Designing a minibinder for a zinc-ribbon protein

The surface this binder covers, on a zinc-ribbon domain-containing protein from Eubacteriales, is made mostly of loops, with a short strand and part of a helix. Aromatic side chains lie there among acidic and basic ones. The binder has 91 residues and meets it mainly with its beta strands. Every structure here is computed, and every change in binding is a prediction model's judgment of the interface, not a measurement.

Target sequence: MTRPDSPAFNAPHRLLCRGKGWQAVFSCGLCGKEYAVCVPQADQPEQALTLAAAEAKLHFNWCRHCGAWVCDEHFNENRGLCTRCAPRICAACGAGVPAGDQFCTVCGAVQFEPSRHP

Starting binder: GPLVEVEIEVDKKGRVKVEVEAKNGLKAYVEDIRVEDYQVSILVRVSNGRYVFVLAMIDLKEKEAIVKQRVYSKNGKRLPEVRYEIKVKIQ

Predicted complex (target, then binder):
């Protein structure tokens, strides 16, 4: 199996013609939350999709375990994985940790632990 | 210019070096670096009590990166209005 040089952006999508130009709608791989990109200057649907994907990619996160591209709400940034693969659970006390918090609100434990230096 | 700057250097083999710089009497320290597959995660501590978490997803073929940063107060609460400069150099 050939190792890829980078993860491909493969979020589910659809392309719509909406008055002026094109609209591409990309969906979170876990919850289906949509991110729409309007490309009014694209001449062809392939061009529209390419330009829209480049913009949309910045608003999704790649799970290095399952390969899904997910919204911020479903990405555990401390683990680099989607919340299906790595739920936001405090390692010290087991409580749920809200998105964006680096300290457990129940026990105070830091959620981004220093890695051991290689 | 920016008060804090984080520079990430990635070589052809995927090795990562991180340097930080701060201005206006501030100091910045790299607390942790994690490199897993194409993801580089960095935790930076700033002498004013803030933390900067940087996540960079590296494309070695195109020599590009998708970079996200989140700045936190000393109490771990996100400060979404605060942004520092993140530079990525891919060899």
């Amino acid at each position: 199996m050939t190792r890829p040089d980078s993860p491909a952006f493969n979020a589910p999508h659809r392309l719509l013609c909406r008055g002026k130009g094109w609209q591409a709608v990309f969906s979170c791989g876990l919850c289906g939350k949509e991110y729409a990109v309007c490309v009014p200057q694209a001449d062809q649907p392939e061009q529209a999709l390419t330009l829209a994907a480049a913009e949309a990619k910045l608003h999704f996160n790649w799970c290095r375990h399952c390969g899904a591209w997910v919204c911020d709400e479903h990405f555990n940034e401390n683990r680099g994985l989607c919340t299906r693969c790595a739920p936001r659970i405090c390692a010290a006390c087991g409580a749920g940790v809200p998105a964006g918090d680096q300290f457990c609100t129940v026990c105070g434990a830091v959620q981004f632990e220093p890695s051991r230096h290689p | 210019g920016p008060l804090v700057e984080v520079e990430i250097e990635v070589d052809k083999k995927g090795r990562v070096k991180v340097e930080v710089e701060a201005k206006n009497g501030l100091k910045a320290y790299v607390e942790d670096i994690r490199v897993e597959d194409y993801q580089v995660s960095i935790l930076v501590r700033v002498s004013n009590g803030r933390y900067v978490f940087v996540l960079a997803m590296i494309d070695l073929k195109e020599k590009e990166a998708i970079v996200k940063q989140r700045v936190y107060s000393k109490n771990g609460k996100r400060l979404p209005e605060v942004r520092y400069e993140i530079k990525v150099k891919i060899q």

Each candidate makes a few swaps in the template, the best design so far, and is compared with it. Swapped residues always belong to the binder.

What do Tyr38Arg, Gln39Trp and Asp59His do? Tyr38 lies along the target's N-terminal loop, Gln39 hydrogen-bonds to the backbone of target Trp62 and Gly80, and Asp59 bonds to target Ser6.

Result: The candidate is predicted to bind worse and is dropped. It has no reliable placement, so its contacts are unknown, though bulky tryptophan probably cannot reproduce glutamine's backbone bonds.

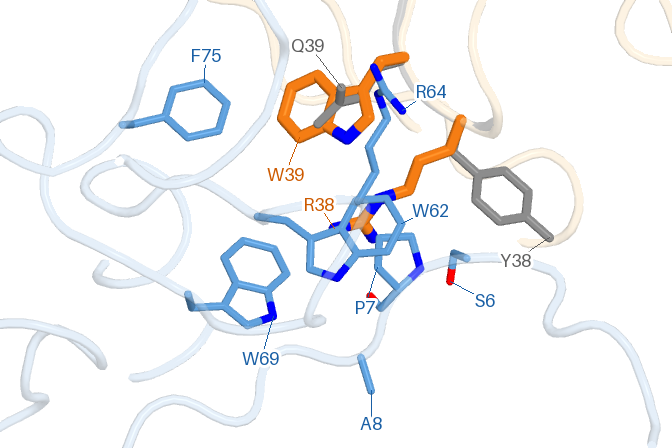
Tyr38Arg and Gln39Trp overlaid on the template's pose near target Pro7, Trp62 and Arg64, with old side chains gray, new ones orange and target residues blue. Here and below, any dashes link polar atoms that lie close in one sampled model; only those that persist from model to model count as bonds in the text.

How do Arg34Tyr, Tyr38Asp and Ile66Tyr fare? Arg34 bonds to the backbone of target Asn78 and Glu113, Tyr38 to that of target Pro4, and Ile66 rests against target Lys57 and Leu58.

Result: The modelled interaction gets weaker, and the template stays. The pose is uncertain, but Asp38 would bring a charge close to target Asp5, which may repel it.

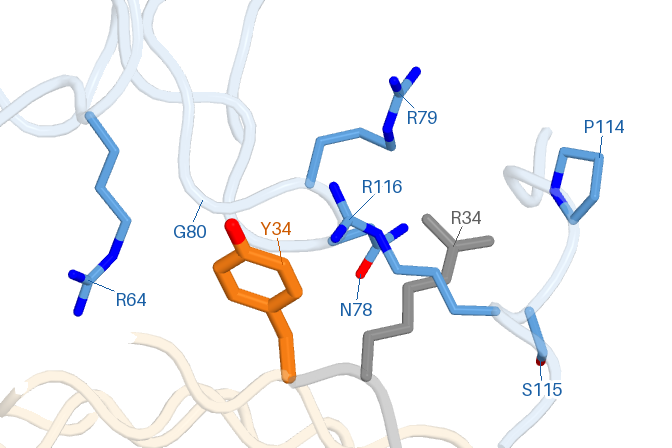
Arg34Tyr beside target Asn78, Pro114 and Ser115.

What about Asp32Glu with Lys68Val? Asp32 hydrogen-bonds to target Ser115, while Lys68 bonds to target Phe60 and Asn61 and forms a salt bridge with target Asp72.

Result: This pair is computed to be highly unfavorable and is discarded. No dependable pose emerges. Valine has neither lysine's reach nor its charge, a plausible cause.

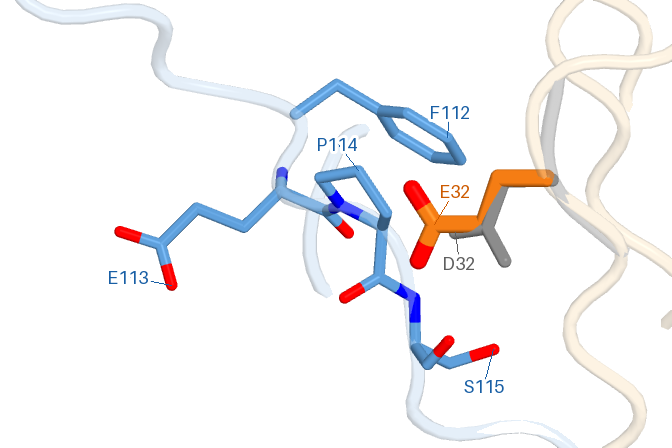
Asp32Glu overlaid on the template's pose near target Phe112 and Ser115.

What follows from Asp37Met, Ser41Arg and Leu55Phe? Asp37 grazes target Arg64, Ser41 touches target Phe112, and Leu55 sits against target Phe75.

Result: The swaps are predicted to strengthen binding, and this becomes the template. Met37 lies against target Trp62 and Arg64, and Phe55 keeps the Phe75 contact. Arg41 reaches target Arg79 and bonds to the Asn78 backbone, which binder Arg34 releases. The added contact apparently outweighs placing Arg41 near the like-charged target Arg64.

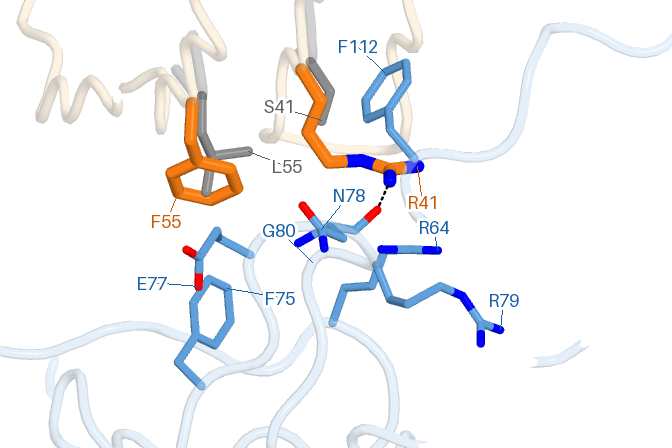
Ser41Arg and Leu55Phe among target Phe75, Asn78, Arg79 and Phe112.

How do Met57Val and Lys77Ile compare? Met57, on a strand, touches target Pro7 and Trp62, while Lys77, in a loop, has no lasting contact.

Result: The candidate is predicted to bind far better and takes over as template. Val57 keeps the same partners, and Ile77 stays clear of the target. Binder Leu60 gains contact with target Arg3 and Ser6, so the fit may shift, but the swapped residues' own contacts do not explain the gain.

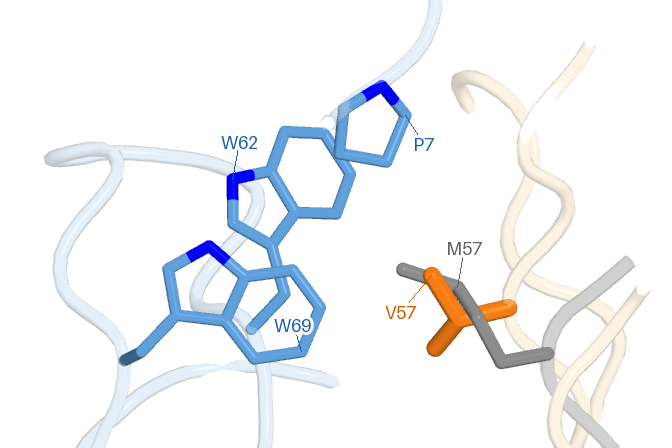
Met57Val near target Pro7, Trp62 and Trp69.

What happens with Arg41Glu, Val57Met and Gln91Asn? Arg41 bonds to the backbone of target Asn78, Val57 touches target Pro7 and Trp62, and Gln91 makes a backbone bond with target Arg3.

Result: The modelled interaction gets much weaker, so the template stands. The binder cannot be placed with confidence. Glu41 would lose arginine's hydrogen-bond donors and sit near target Glu77, which may be the trouble.

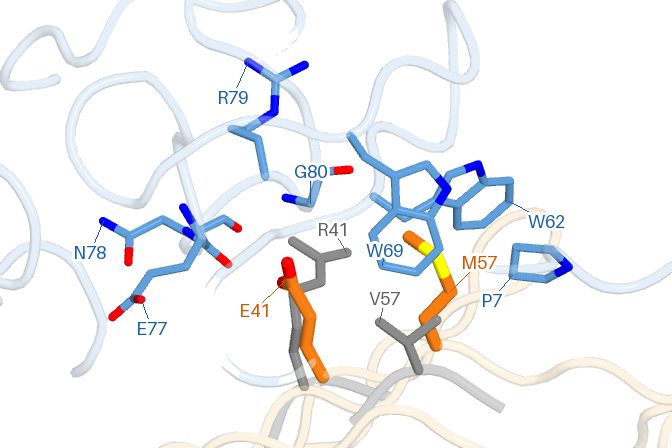
Arg41Glu and Val57Met overlaid on the template's pose near target Trp62, Glu77 and Asn78.

And Val57Met alongside Asp32Asn and Glu85Val? Val57 touches target Pro7 and Trp62, Asp32 now has no stable partner, and Glu85 forms a salt bridge with target Lys57.

Result: The combination is computed to be favorable and becomes the template. Met57 keeps both contacts, Val85 only brushes target Leu58, and Asn32 joins binder Arg34 and Arg41 against target Phe112. Better coverage of that ring may help. Methionine at 57 is evidently acceptable, which points to the other swaps in the previous candidate.

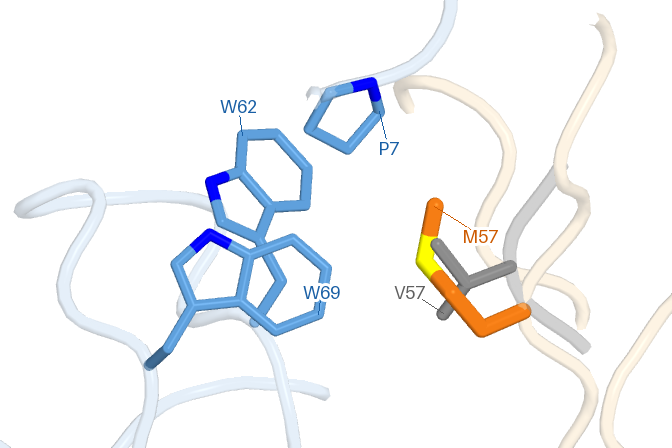
Val57Met beside target Pro7, Trp62 and Trp69.

What comes of Asn32Ser, Glu62Arg and Ile66Val? Asn32 rests on target Phe112, Glu62 skims target Lys57, and Ile66 touches target Leu58.

Result: These swaps are predicted to weaken binding sharply and are not kept. Ser32 and Val66 hold the same partners, while Arg62 has none. Smaller side chains and a positive charge near target Lys57 may contribute, but the contacts leave the size of the drop unexplained.

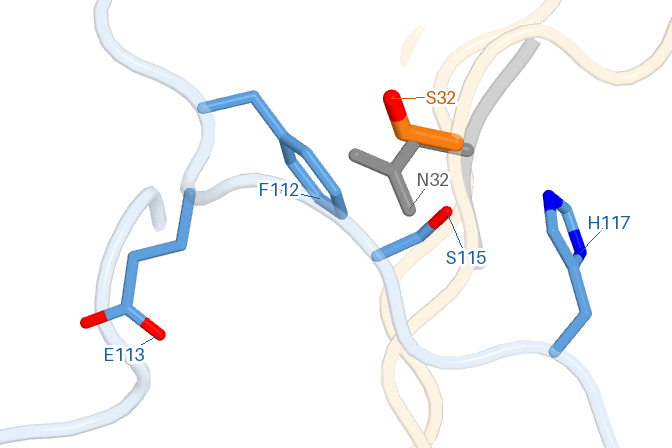
Asn32Ser near target Phe112 and Glu113.

How does the binder respond to Ile33Tyr, Ile42Phe and Ile66Tyr? Ile33 and Ile42 hardly reach target Phe112, and Ile66 touches target Leu58.

Result: It is predicted to bind worse, leaving the template in place. Tyr66 adds a hydrogen bond to target Lys57, but the other two rings find no partner, and binder Tyr51 loses target Phe103. The extra bulk may disturb the binder's own sheet.

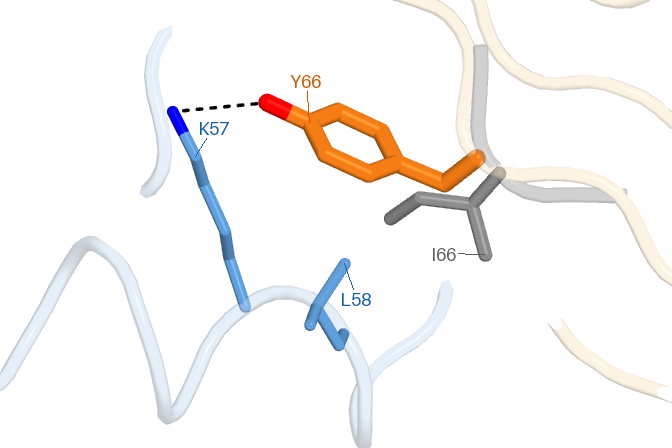
Ile66Tyr with target Lys57 and Leu58.

What is the effect of Lys12Ser, Met37Asp and Tyr38Asn? Lys12 grazes target Arg3, Met37 covers target Trp62 and Arg64, and Tyr38 runs along target Pro4 to Ser6.

Result: The effect is computed to be very unfavorable, and the swaps are dropped. Ser12 has no contact, Asp37 makes only glancing ones, and Asn38 trades the N-terminal loop for target Trp62. Short polar side chains probably cover this patch too thinly.

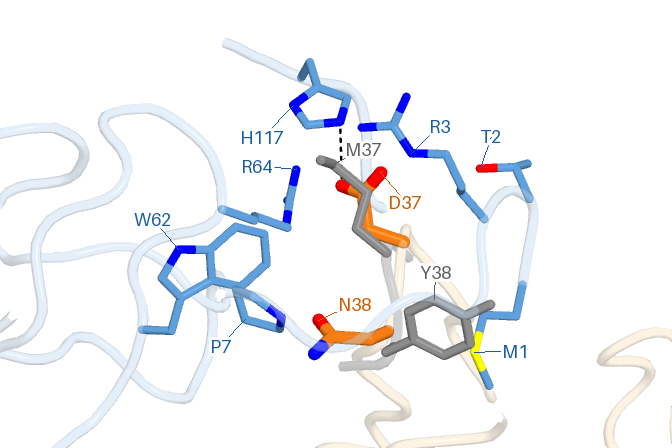
Tyr38Asn and Met37Asp near target Arg3, Pro7, Trp62 and Arg64.

What do Phe55Met, Arg70Glu and Ile90Val bring? Phe55 lies against target Phe75 and Glu77, Arg70 forms a salt bridge with that glutamate, and Ile90 brushes target Arg3.

Result: The candidate is predicted to bind much worse and is set aside. Its position is unresolved, but reversing the charge at 70 would turn attraction to target Glu77 into repulsion.

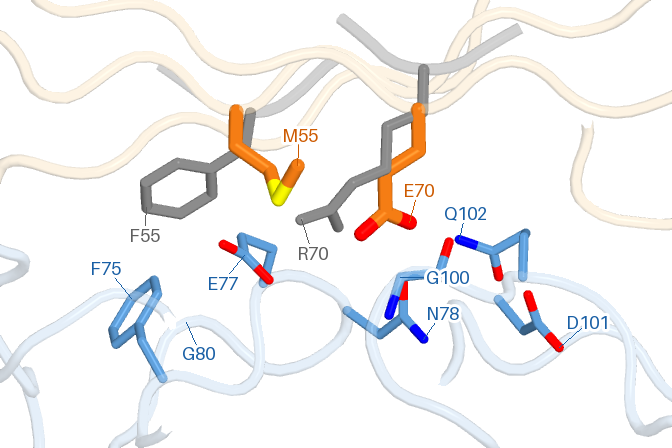
Arg70Glu and Phe55Met overlaid on the template's pose near target Phe75, Glu77 and Gly100.

How do Phe53Pro, Ile66Leu and Val85Ala turn out? Phe53 spans target Glu77, Asn78 and Phe112, while Ile66 touches target Leu58 and Val85 just reaches it.

Result: The modelled interaction gets weaker, and the template holds. Leu66 keeps its contact, Ala85 has none, and Pro53 touches only target Gln102. Binder Arg70 loses its salt bridge, and binder Tyr72 its bond to target Gly100. Proline, lacking a backbone NH, may distort the strand and its neighbor.

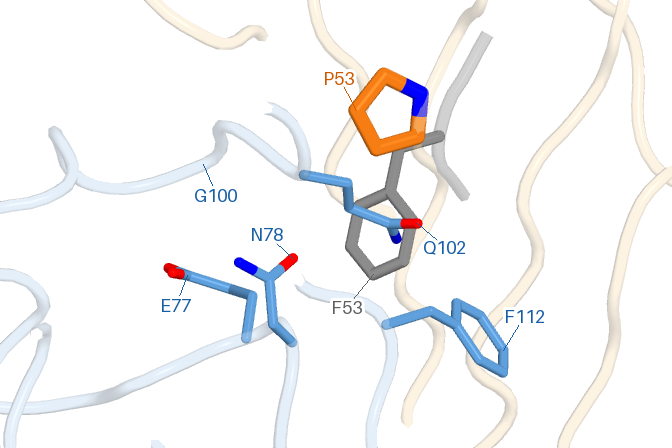
Phe53Pro near target Glu77, Asn78, Gln102 and Phe112.

What about Leu60Gln, Lys68His and Arg83Asn? Leu60 lies against the target's N-terminal loop, Lys68 forms salt bridges with target Asp72 and Glu77, and Arg83 also pairs with Asp72.

Result: The set is predicted to weaken binding greatly and is discarded. No trustworthy pose is found. Removing both positive partners of target Asp72 is a likely cause.

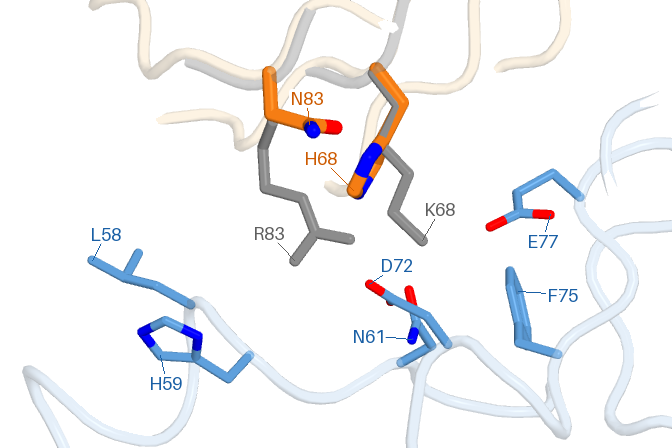
Lys68His and Arg83Asn overlaid on the template's pose near target Asn61, Asp72 and Glu77.

What changes with Glu36Gln, Ile66Leu and Arg70Asp? Glu36 pairs with target Arg64, Ile66 touches target Leu58, and Arg70 pairs with target Glu77.

Result: Here the modelled interaction gets far weaker, and nothing carries forward. The placement is unreliable, but both salt bridges are forfeited, and Asp70 would presumably repel target Glu77.

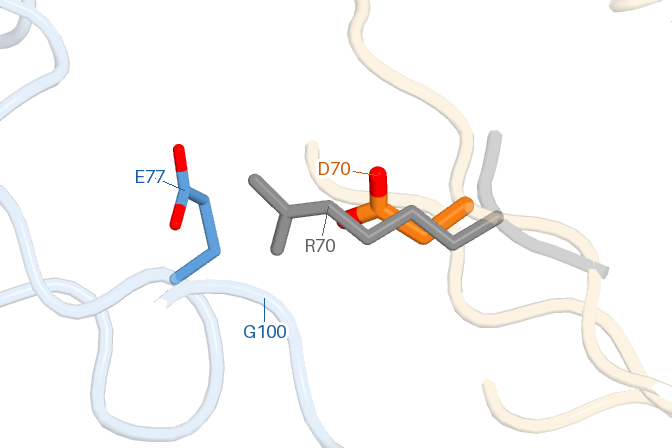
Arg70Asp overlaid on the template's pose beside target Glu77 and Gly100.

How do Gln39Val and Phe55Glu perform? Gln39 hydrogen-bonds to target Arg64 and the backbone of Trp62 and Gly80, and Phe55 covers target Phe75 and Glu77.

Result: The pair is computed to be strongly unfavorable, so the template remains. Val39 touches target Trp62 without hydrogen bonds, and Glu55 scarcely meets target Phe75. The lost bonds and an acid near target Glu77 could both matter.

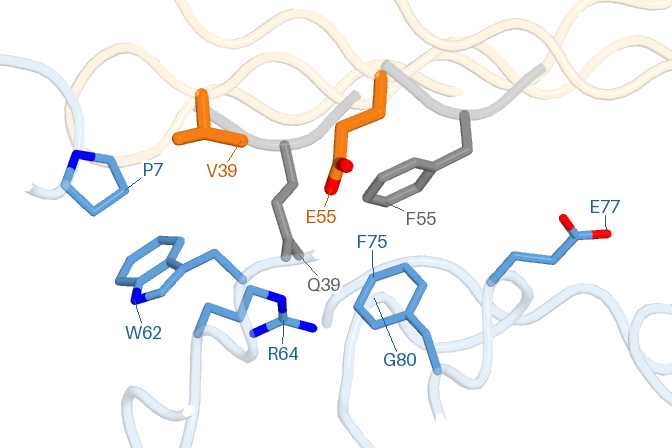
Gln39Val and Phe55Glu among target Trp62, Phe75, Glu77 and Gly80.

What follows from Lys12Pro, Gln39Met and Arg41Leu? Lys12 skims target Arg3, Gln39 bonds to target Trp62, Arg64 and Gly80, and Arg41 bonds to target Asn78.

Result: This candidate is predicted to bind far worse and is not kept. Pro12 still skims target Arg3. Met39 touches target Trp62 and Gly80, and Leu41 target Phe112, but their hydrogen bonds are gone. Nonpolar contact seems a poor substitute beside these backbone groups.

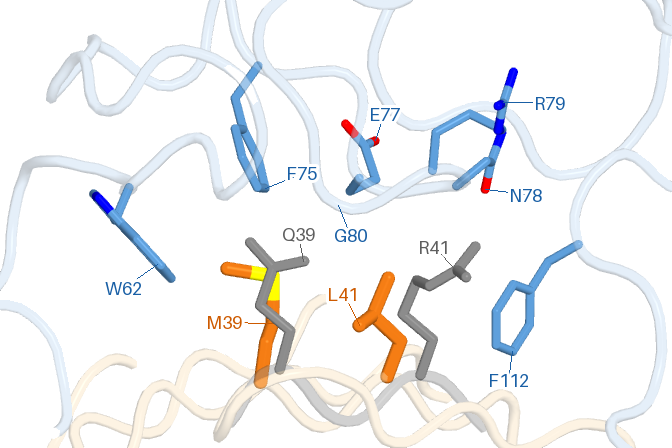
Arg41Leu and Gln39Met near target Trp62, Asn78, Gly80 and Phe112.

What happens with Glu36Asp, Phe55Ser and Arg78Trp? Glu36 forms a salt bridge with target Arg64, Phe55 covers target Phe75 and Glu77, and binder Arg78 pairs with target Asp101.

Result: Predicted binding is about the same, and the template is retained. Asp36 touches target Arg64 without the bridge, and Trp78 loses contact. Ser55 hydrogen-bonds to target Glu77, and binder Arg34 gains a salt bridge with target Glu113, perhaps offsetting those losses.

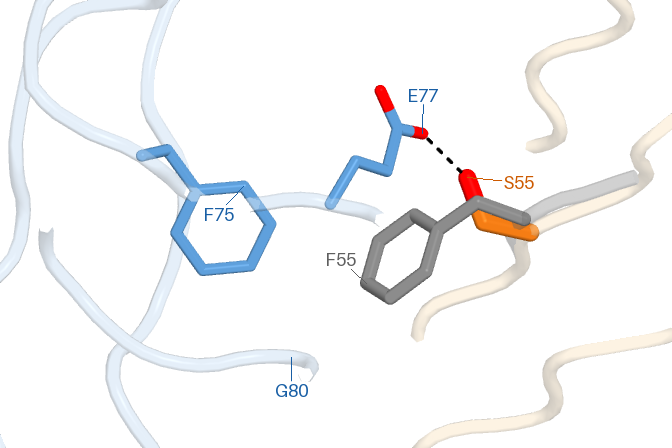
Phe55Ser near target Phe75, Glu77 and Gly80.

How do Phe55Glu, Arg70Phe and Arg83Tyr fare? Phe55 rests on target Phe75 and Glu77, while Arg70 pairs with Glu77 and Arg83 with target Asp72.

Result: They are predicted to weaken binding severely and are dropped. The binder finds no convincing position, plausibly because its acid-facing surface loses positive charges and gains a negative one.

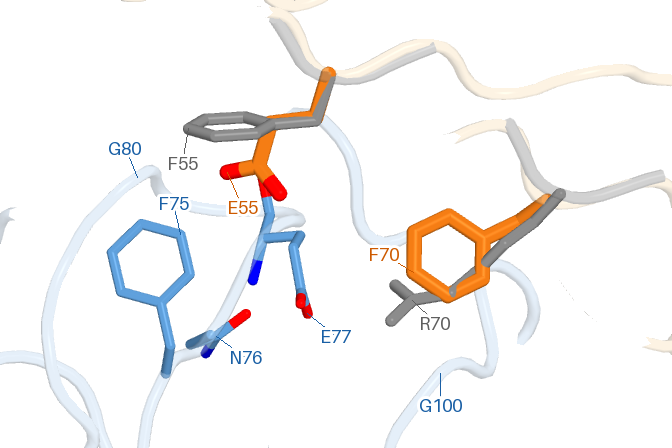
Arg70Phe and Phe55Glu overlaid on the template's pose near target Phe75, Glu77 and Gly100.

What do Gln39Asp, Asp59Tyr and Glu62Tyr do? Gln39 bonds to target Trp62, Arg64 and Gly80, Asp59 pairs with target Lys57, and Glu62 grazes that lysine.

Result: The modelled interaction gets much weaker, and the template stays. Tyr59 touches target Ser6 and Trp69, Tyr62 has no partner, and binder Glu36 loses target Arg64. Asp39 makes only faint contact, probably because it is shorter and lacks glutamine's amide donor.

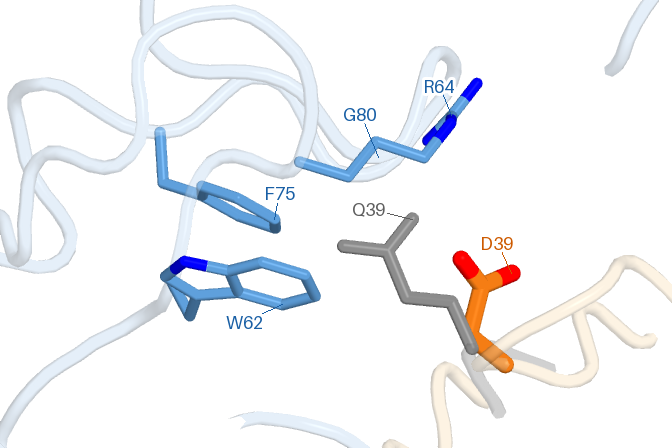
Gln39Asp near target Trp62, Arg64 and Gly80.

The best design overall is the seventh candidate. It differs from the start by Asp32Asn, Asp37Met, Ser41Arg, Leu55Phe, Lys77Ile and Glu85Val, and is predicted to bind far better, with a confidently modelled interface.

Final binder: GPLVEVEIEVDKKGRVKVEVEAKNGLKAYVENIRVEMYQVRILVRVSNGRYVFVFAMIDLKEKEAIVKQRVYSKNGIRLPEVRYVIKVKIQ

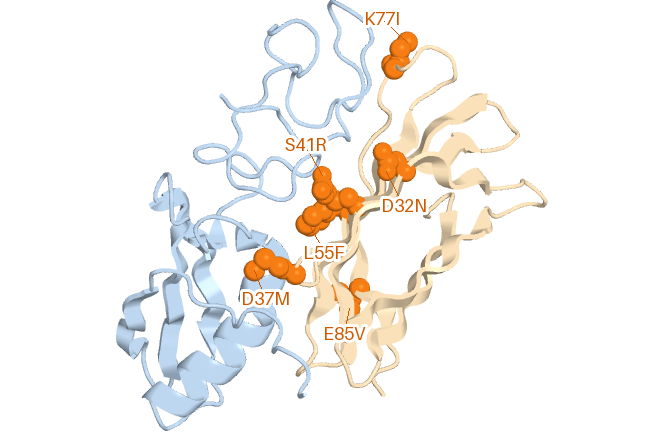
The final complex, with the target pale blue, the binder pale orange and side chains that differ from the start as orange spheres.

What does this target want from a binder? Swaps always come in groups, so each position's role is inferred. The predictions favor long, positive side chains at binder positions 68, 70 and 83, facing target Asp72 and Glu77. They also favor side chains that hydrogen-bond to the target's backbone: Gln39 to Trp62 and Gly80, Arg41 to Asn78, and Tyr38 to Pro4.

Around these, the favored design sets binder Met37 and Met57 against target Trp62, binder Phe53 against target Phe112, and binder Ile66 against target Leu58. Position 57 also accepts valine. Position 55 takes phenylalanine or, in one combination, serine, and the salt bridges from binder positions 36 and 78 appear replaceable.

The predictions argue against acids at binder positions 41, 55 and 70, near target Glu77, and against proline in the strand at 53. They also disfavor replacing Tyr38 or Gln39, and trading polar anchors for nonpolar bulk.